# Mutations in a nanobody against the probable Fe(2+)-trafficking protein

Target, the probable Fe(2+)-trafficking protein: MARTVQCIKLGKEAEGLDFPPYPGELGKRIFENVSKEAWAGWLKHQTMLVNENRLNLADARARQYLARQMEQHFFGGGADAAAGYVPPSA

Starting nanobody, numbered sequentially rather than by an antibody scheme: EVQLVESGGGLVQPGGSLRLSCAASGFILFLYIMSWVRQAPGKGLEWIGRIWMFGGTDYNPSLQSLVTISRDNSKNTLYLQMNSLRAEDTATYYCARNDPTTKSGFDYWGQGTTVTVSS

This is the structural model for those sequences.
């Protein structure tokens, strides 16, 4: 009975999230296009980004950076990124 | 391991204010959606509100004028500020981590802290 999505990150149909994990339009895009499995992968990556970049999460710039990284993680492989695909650098 | 520990409950007079704390360990609190939920004696759970992973809050409309959720990254701690308390606010208050991959919406709960509003 679980809802499914065409998971943009996994490239296949998979079980979708039970509710949007982020407010606004980005949260809606994630809810519609990102599976539970892909979301779990992002959470691990997000923690790594915070630790490796020593982000101060009280700083709005750090939070904006993470929001941009989340969007790029799921959707930044779009037409522009695919056309000039380069493996992610740190 | 993930743990959530509430504190700050106790006896308070009607009209008073109280701030509850939820100390989190085993995860970075700012990266998760967190909620406060309460249960009055003999009643079901009532959702109070949440703070989104990057900031921003949503509240139960019936409570939004009475409560404020905040957090402190340096202490990895979530707060619930309650003002103008009434006898009907007597309850056990829980913090919980939201999880969009579960049907219940939550994967971890604290043990709760009890607030009693009485003269």
């Amino acid at each position: 009975m679980a809802r499914t999505v065409q998971c943009i990150k996994l490239g296949k149909e998979a079980e979708g999230l039970d509710f949007p994990p982020y407010p606004g339009e980005l949260g809606k895009r994630i809810f519609e296009n990102v599976s539970k499995e892909a979301w779990a992968g992002w959470l691990k990556h997000q923690t790594m980004l915070v630790n490796e970049n020593r982000l101060n999460l009280a700083d709005a710039r750090a939070r904006q950076y993470l929001a941009r990284q989340m969007e790029q993680h799921f959707f930044g492989g779009g037409a522009d990124a695919a056309a000039g695909y380069v493996p992610p650098s740190a | 391991e993930v743990q959530l520990v509430e504190s700050g409950g106790g006896l308070v007079q009607p009209g008073g204010s109280l701030r509850l704390s939820c100390a989190a360990s085993g995860f970075i609190l700012f990266l998760y959606i967190m909620s406060w939920v309460r249960q009055a004696p003999g009643k079901g759970l009532e959702w109070i509100g949440r703070i989104w992973m990057f900031g921003g809050t949503d509240y139960n409309p019936s409570l939004q004028s009475l409560v404020t959720i905040s957090r402190d990254n340096s202490k990895n701690t979530l707060y619930l500020q309650m003002n103008s308390l009434r006898a009907e606010d007597t309850a056990t208050y829980y913090c919980a981590r939201n999880d969009p991959t579960t049907k219940s919406g939550f994967d971890y709960w604290g043990q709760g802290t009890t607030v009693t509003v009485s003269s």

All structures and binding outcomes here are computed predictions, and none comes from an assay.

Round 1. Mutating the binder's threonine 101 to glutamate, in CDR3, is predicted to be deleterious. Thr101 rests against the target's Lys36 and hydrogen-bonds to it through the backbone. An acid might seem a natural partner for lysine, but the variant cannot be placed reliably on the target, so nothing supports a salt bridge.

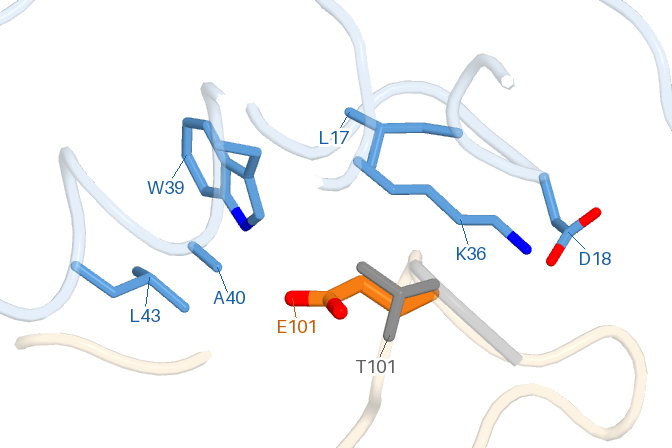
Threonine 101 to glutamate, with the old side chain gray, the new one orange, and target residues including Asp18, Lys36 and Trp39 blue. Here and below, any dashes link polar atoms that lie close in one sampled model; the text goes by what most predictions agree on, which may be fewer bonds.

Round 2. With leucine 31 to aspartate, in CDR1, predicted affinity is lower. Leu31 lies against the target's Gln46, Val50 and Leu57. The variant's binding mode is uncertain, but a short, charged side chain probably suits this largely nonpolar patch poorly.

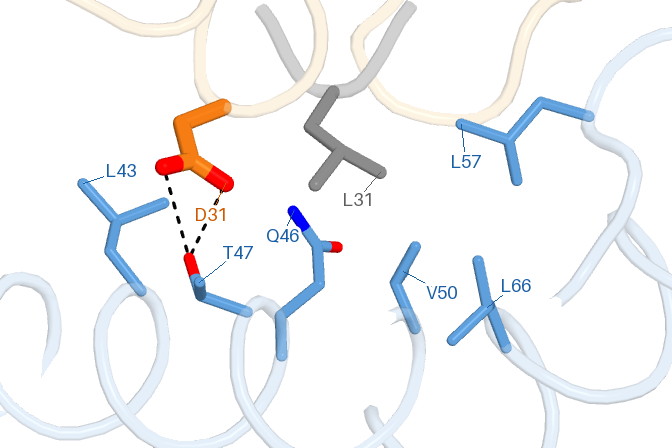
Leucine 31 to aspartate, with target Gln46, Val50 and Leu57.

Round 3. Threonine 101 to tryptophan is predicted to be strongly deleterious. No dependable complex emerges. The indole may be too large for the place threonine occupies beside the target's Lys36.

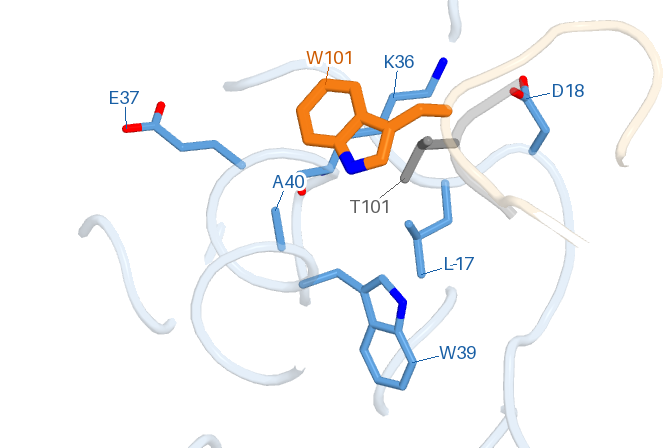
Threonine 101 to tryptophan, overlaid on the earlier pose, with target Lys36, Glu37 and Trp39.

Round 4. Changing proline 100 to tyrosine, in CDR3, gives much lower predicted affinity. Pro100 nestles among the target's Leu17, Phe19, Pro21 and Trp39 and forms a backbone-to-backbone hydrogen bond with Asp18. Tyrosine's contacts are unresolved, but it plausibly sacrifices both the compact fit and proline's restraint on the loop.

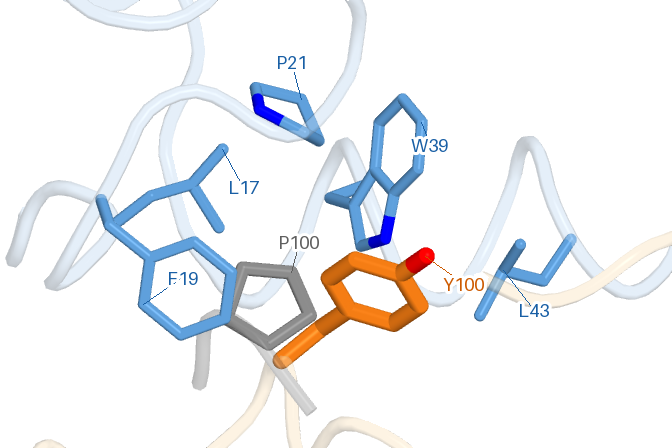
Proline 100 to tyrosine, overlaid on the earlier pose, with target Leu17, Phe19, Pro21 and Trp39.

Round 5. Lysine 103 to methionine, also in CDR3, is predicted to be strongly deleterious. Lys103 only grazes the target's Met1, Ala2 and Asp18, and the variant has no reliable placement. The contacts do not explain so large a loss, though positive charge near Asp18 may matter.

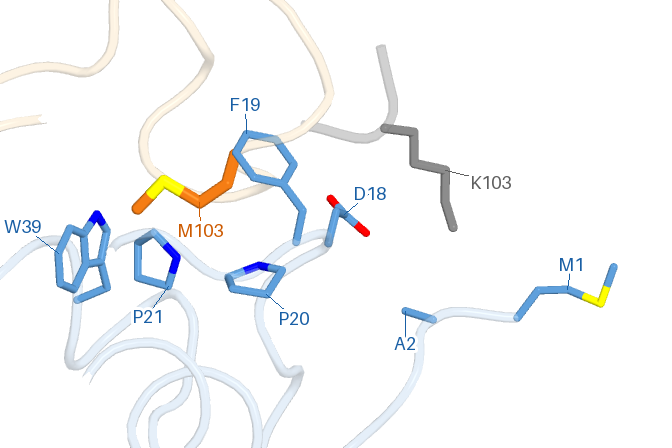
Lysine 103 to methionine, overlaid on the earlier pose, with target Met1, Ala2 and Asp18.

Round 6. Pairing tyrosine 32 to asparagine in CDR1 with aspartate 99 to glutamate in CDR3 lowers predicted affinity. The original residues just brush the target's Leu43 and Phe19, respectively. The new arrangement is uncertain, and neither mutation can be blamed alone.

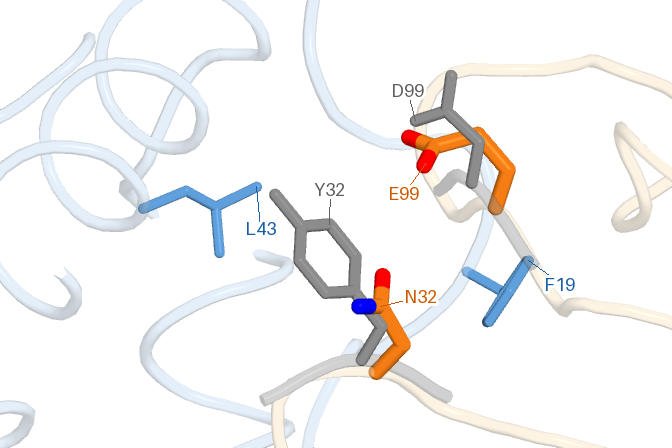
Tyrosine 32 to asparagine and aspartate 99 to glutamate, with target Phe19 and Leu43.

Round 7. Together, isoleucine 28 to phenylalanine in CDR1 and aspartate 99 to asparagine are predicted to be deleterious. Ile28 touches the target's Val50, while Asp99 hardly reaches the target. With no trustworthy model of the variant, crowding by the ring and a disturbed CDR3 both remain possible.

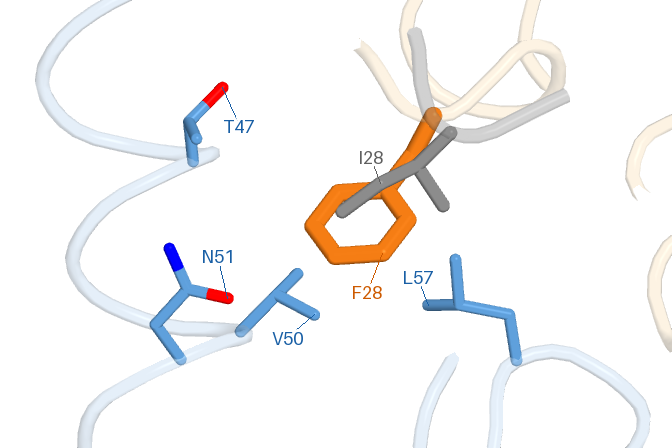
Isoleucine 28 to phenylalanine, with target Val50, Asn51 and Leu57.

Round 8. Tyrosine 32 to arginine is predicted to be beneficial, and this variant replaces the starting design as the running best. Both side chains merely skim the target's Leu43, so the contacts leave the gain unexplained.

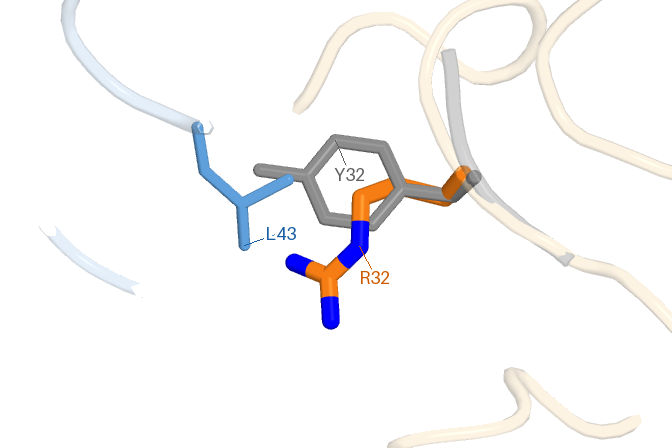
Tyrosine 32 to arginine, with target Leu43.

Round 9. With threonine 101 to tyrosine, predicted affinity is much lower than for the running best. The variant cannot be positioned with confidence. As with tryptophan, an aromatic ring may disrupt the close approach to the target's Lys36 that threonine allows.

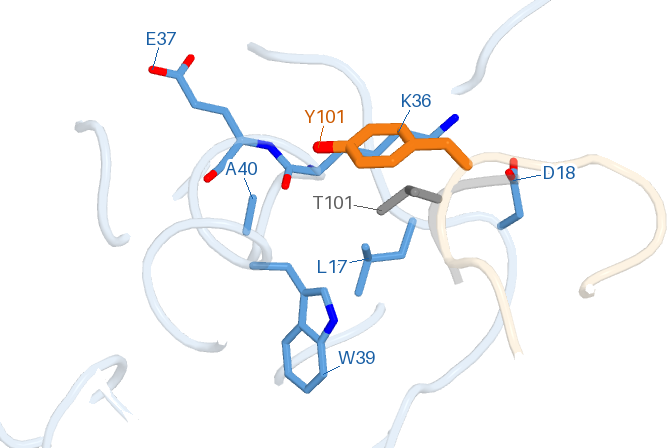
Threonine 101 to tyrosine, overlaid on the earlier pose, with target Lys36, Glu37 and Trp39.

Round 10. Phenylalanine 54 to tyrosine in CDR2, with phenylalanine 106 to tyrosine in CDR3, is predicted to be strongly beneficial, and both enter the running best. Phe54 sits among the target's Tyr22, Gln46, Arg63, Leu66 and Ala67, with a backbone hydrogen bond to Arg63. Tyr54 gives up Arg63 but stays against Tyr22, Leu66 and Ala67, reaches Met70, and hydrogen-bonds to Trp42 and Gln46. Elsewhere, the binder's Phe30 picks up target Arg63, and its Leu31 leaves target Leu57. Tyr54 plausibly helps by offering a hydroxyl to polar groups in a mostly hydrophobic site. Position 106 makes no lasting contact in either form, but the two mutations are not tested separately.

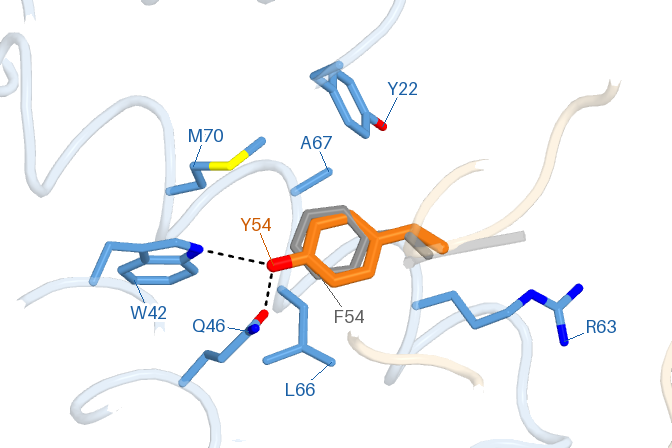
Phenylalanine 54 to tyrosine, with target Tyr22, Trp42, Gln46 and Met70.

Round 11. Proline 100 to phenylalanine leaves predicted affinity much lower. The ring keeps the target's Phe19 and Pro21 and adds Pro20, but loses Leu17, Trp39 and the backbone bond with Asp18. A larger hydrophobic group apparently cannot settle where proline does.

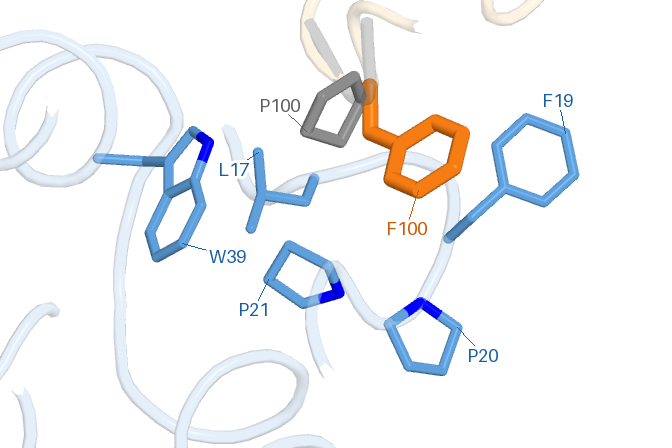
Proline 100 to phenylalanine, with target Phe19, Pro20, Pro21 and Trp39.

Round 12. Combining arginine 32 to phenylalanine with proline 100 to tyrosine is predicted to be strongly deleterious. Arg32 has only marginal contact with the target's Leu43, whereas Pro100 is well embedded, and no credible complex shows what replaces them. Tyr100 does poorly alone in round 4, so it may be enough to explain the loss.

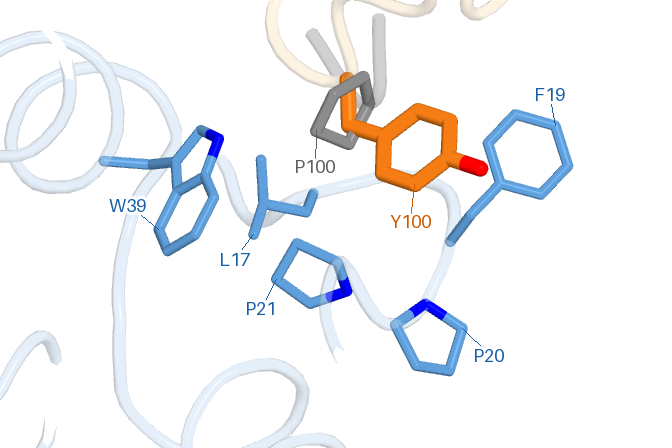
Proline 100 to tyrosine, with target Leu17, Phe19, Pro21 and Trp39.

Round 13. With phenylalanine 30 to leucine in CDR1 and threonine 102 to arginine in CDR3, predicted affinity is higher, and both join the running best. Leu30 preserves the contacts with the target's Leu57 and Arg63, and the binder's Ile28 now meets Leu57 too. Thr102 by this stage scarcely reaches the target's Asp18, while Arg102 hydrogen-bonds to it through the backbone. Closer CDR1 packing and positive charge near an acid could each contribute.

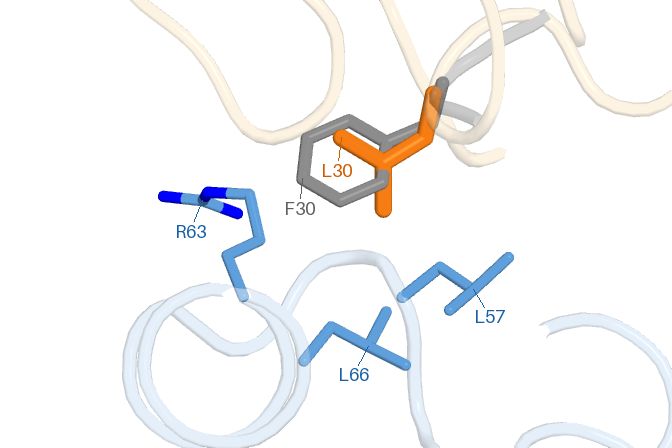
Phenylalanine 30 to leucine, with target Leu57, Arg63 and Leu66.

Round 14. Leucine 31 to asparagine plus arginine 102 to asparagine gives much lower predicted affinity. Asn31 still touches the target's Gln46 but loses leucine's backbone hydrogen bond to it and the packing against Val50. Asn102 drops the bond to target Asp18, and the binder's Ile28 parts from target Leu57. Both loops lose contacts, so the cost may be shared.

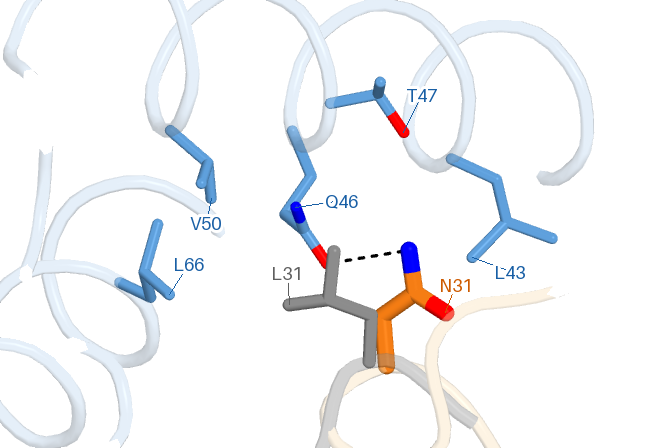
Leucine 31 to asparagine, with target Gln46, Thr47 and Val50.

Round 15. Leucine 30 to asparagine, with methionine 53 to isoleucine in CDR2, is predicted to be deleterious. Asn30 stays on the target's Leu57 and hydrogen-bonds to its backbone, but loses Arg63. Ile53 retains the target's Tyr22 and Trp39 and adds Met70. The binder's Leu31 replaces Ile28 against Leu57, and its Tyr54 gains a backbone bond to Arg63. Added contacts need not help, perhaps because burying a polar amide or fitting a branched side chain carries a cost.

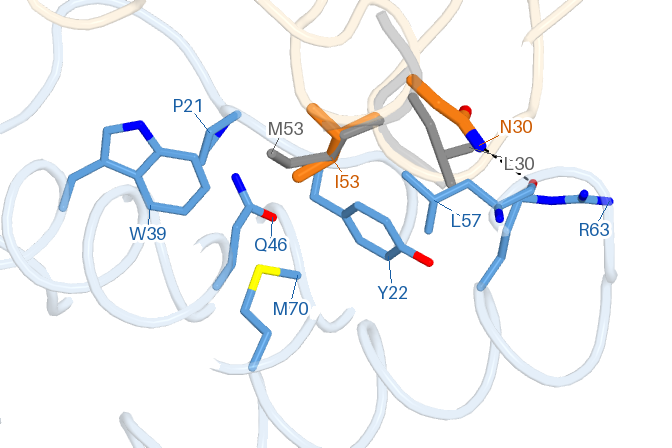
Leucine 30 to asparagine and methionine 53 to isoleucine, with target Tyr22, Trp39, Leu57 and Arg63.

Round 16. Arginine 32 to phenylalanine and methionine 53 to leucine together lower predicted affinity. In the running best, Arg32 now leans on the target's Leu43, whereas Phe32 makes no consistent contact. Leu53 keeps methionine's target partners, Tyr22 and Trp39. The visible loss is at position 32, though leucine's different shape may also count.

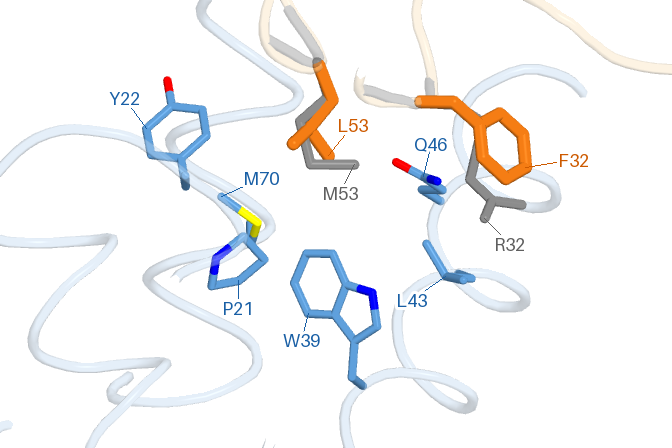
Arginine 32 to phenylalanine and methionine 53 to leucine, with target Tyr22, Trp39 and Leu43.

Round 17. Leucine 31 to threonine, with tryptophan 52 to phenylalanine in CDR2, is predicted to be strongly deleterious. Like Asn31, Thr31 touches the target's Gln46 but loses Val50 and the backbone hydrogen bond. Phe52 still covers the target's Pro21, Tyr22 and Pro23, with a smaller ring. The repeated pattern suggests that Leu31 matters, without excluding a cost at position 52.

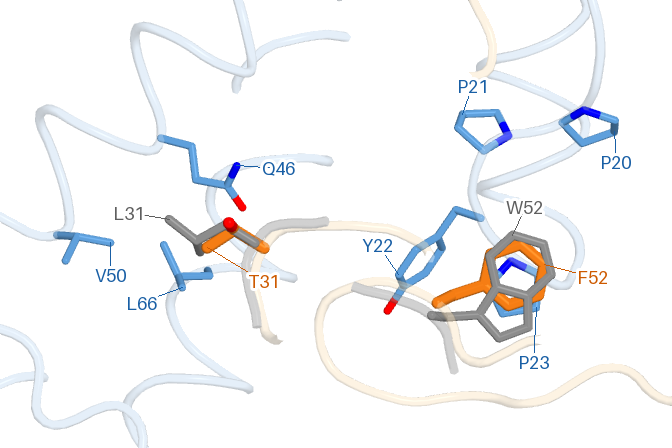
Leucine 31 to threonine and tryptophan 52 to phenylalanine, with target Pro21, Tyr22, Gln46 and Val50.

Round 18. For tryptophan 52 to tyrosine with arginine 102 to serine, predicted affinity is lower. Tyr52 keeps the target's Pro21, Tyr22 and Pro23, but Ser102 loses the backbone bond to target Asp18. The binder's Tyr54 and Asn98 gain target Arg63 and Phe19, respectively, while framework Asn73 leaves target Leu57. Either the smaller ring or the lost bond could be responsible.

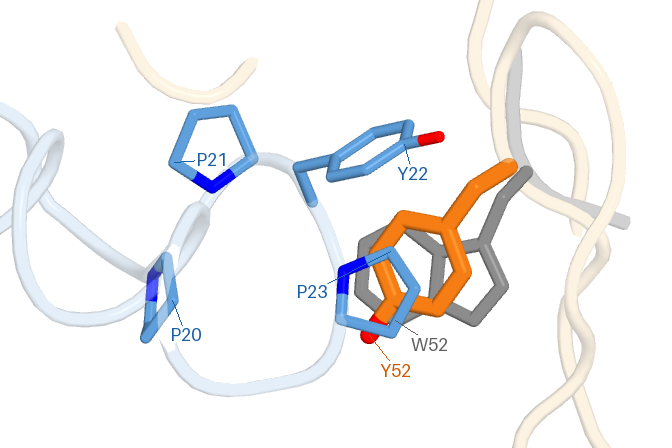
Tryptophan 52 to tyrosine, with target Pro21, Tyr22 and Pro23.

The best design overall comes from round 13. It carries Leu30, Arg32, Tyr54, Arg102 and Tyr106, has a confidently modelled interface, and has much higher predicted affinity than the start.

Final nanobody: EVQLVESGGGLVQPGGSLRLSCAASGFILLLRIMSWVRQAPGKGLEWIGRIWMYGGTDYNPSLQSLVTISRDNSKNTLYLQMNSLRAEDTATYYCARNDPTRKSGYDYWGQGTTVTVSS

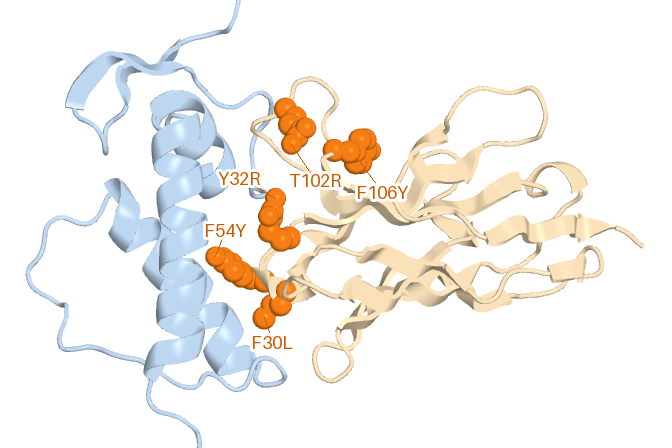
The final complex, with the target pale blue, the binder pale orange, and side chains that differ from the start as orange spheres.

Against this target, the predictions favor a compact CDR3 tip: Pro100 among the target's Leu17, Phe19, Pro21 and Trp39, and Thr101 against its Lys36. The binder's Pro100, Arg102 and Lys103 all hydrogen-bond to target Asp18 through their backbones, and basic side chains are preferred at 102 and 103, although 102 only changes alongside other positions.

In CDR2, they favor Tyr54, whose ring and hydroxyl suit the site around the target's Trp42, Gln46 and Met70. Paired mutations also support keeping the broad Trp52 over target Pro21 to Pro23, and the flexible Met53 against target Tyr22 and Trp39. In CDR1, they favor aliphatic residues at 28, 30 and 31 around the target's Val50 and Leu57, with arginine at 32.

The predictions argue most clearly against aromatic residues at binder positions 100 and 101, methionine at 103, and short polar or acidic residues at 31. Glutamate at 101 is also disfavored, despite the target lysine beside it.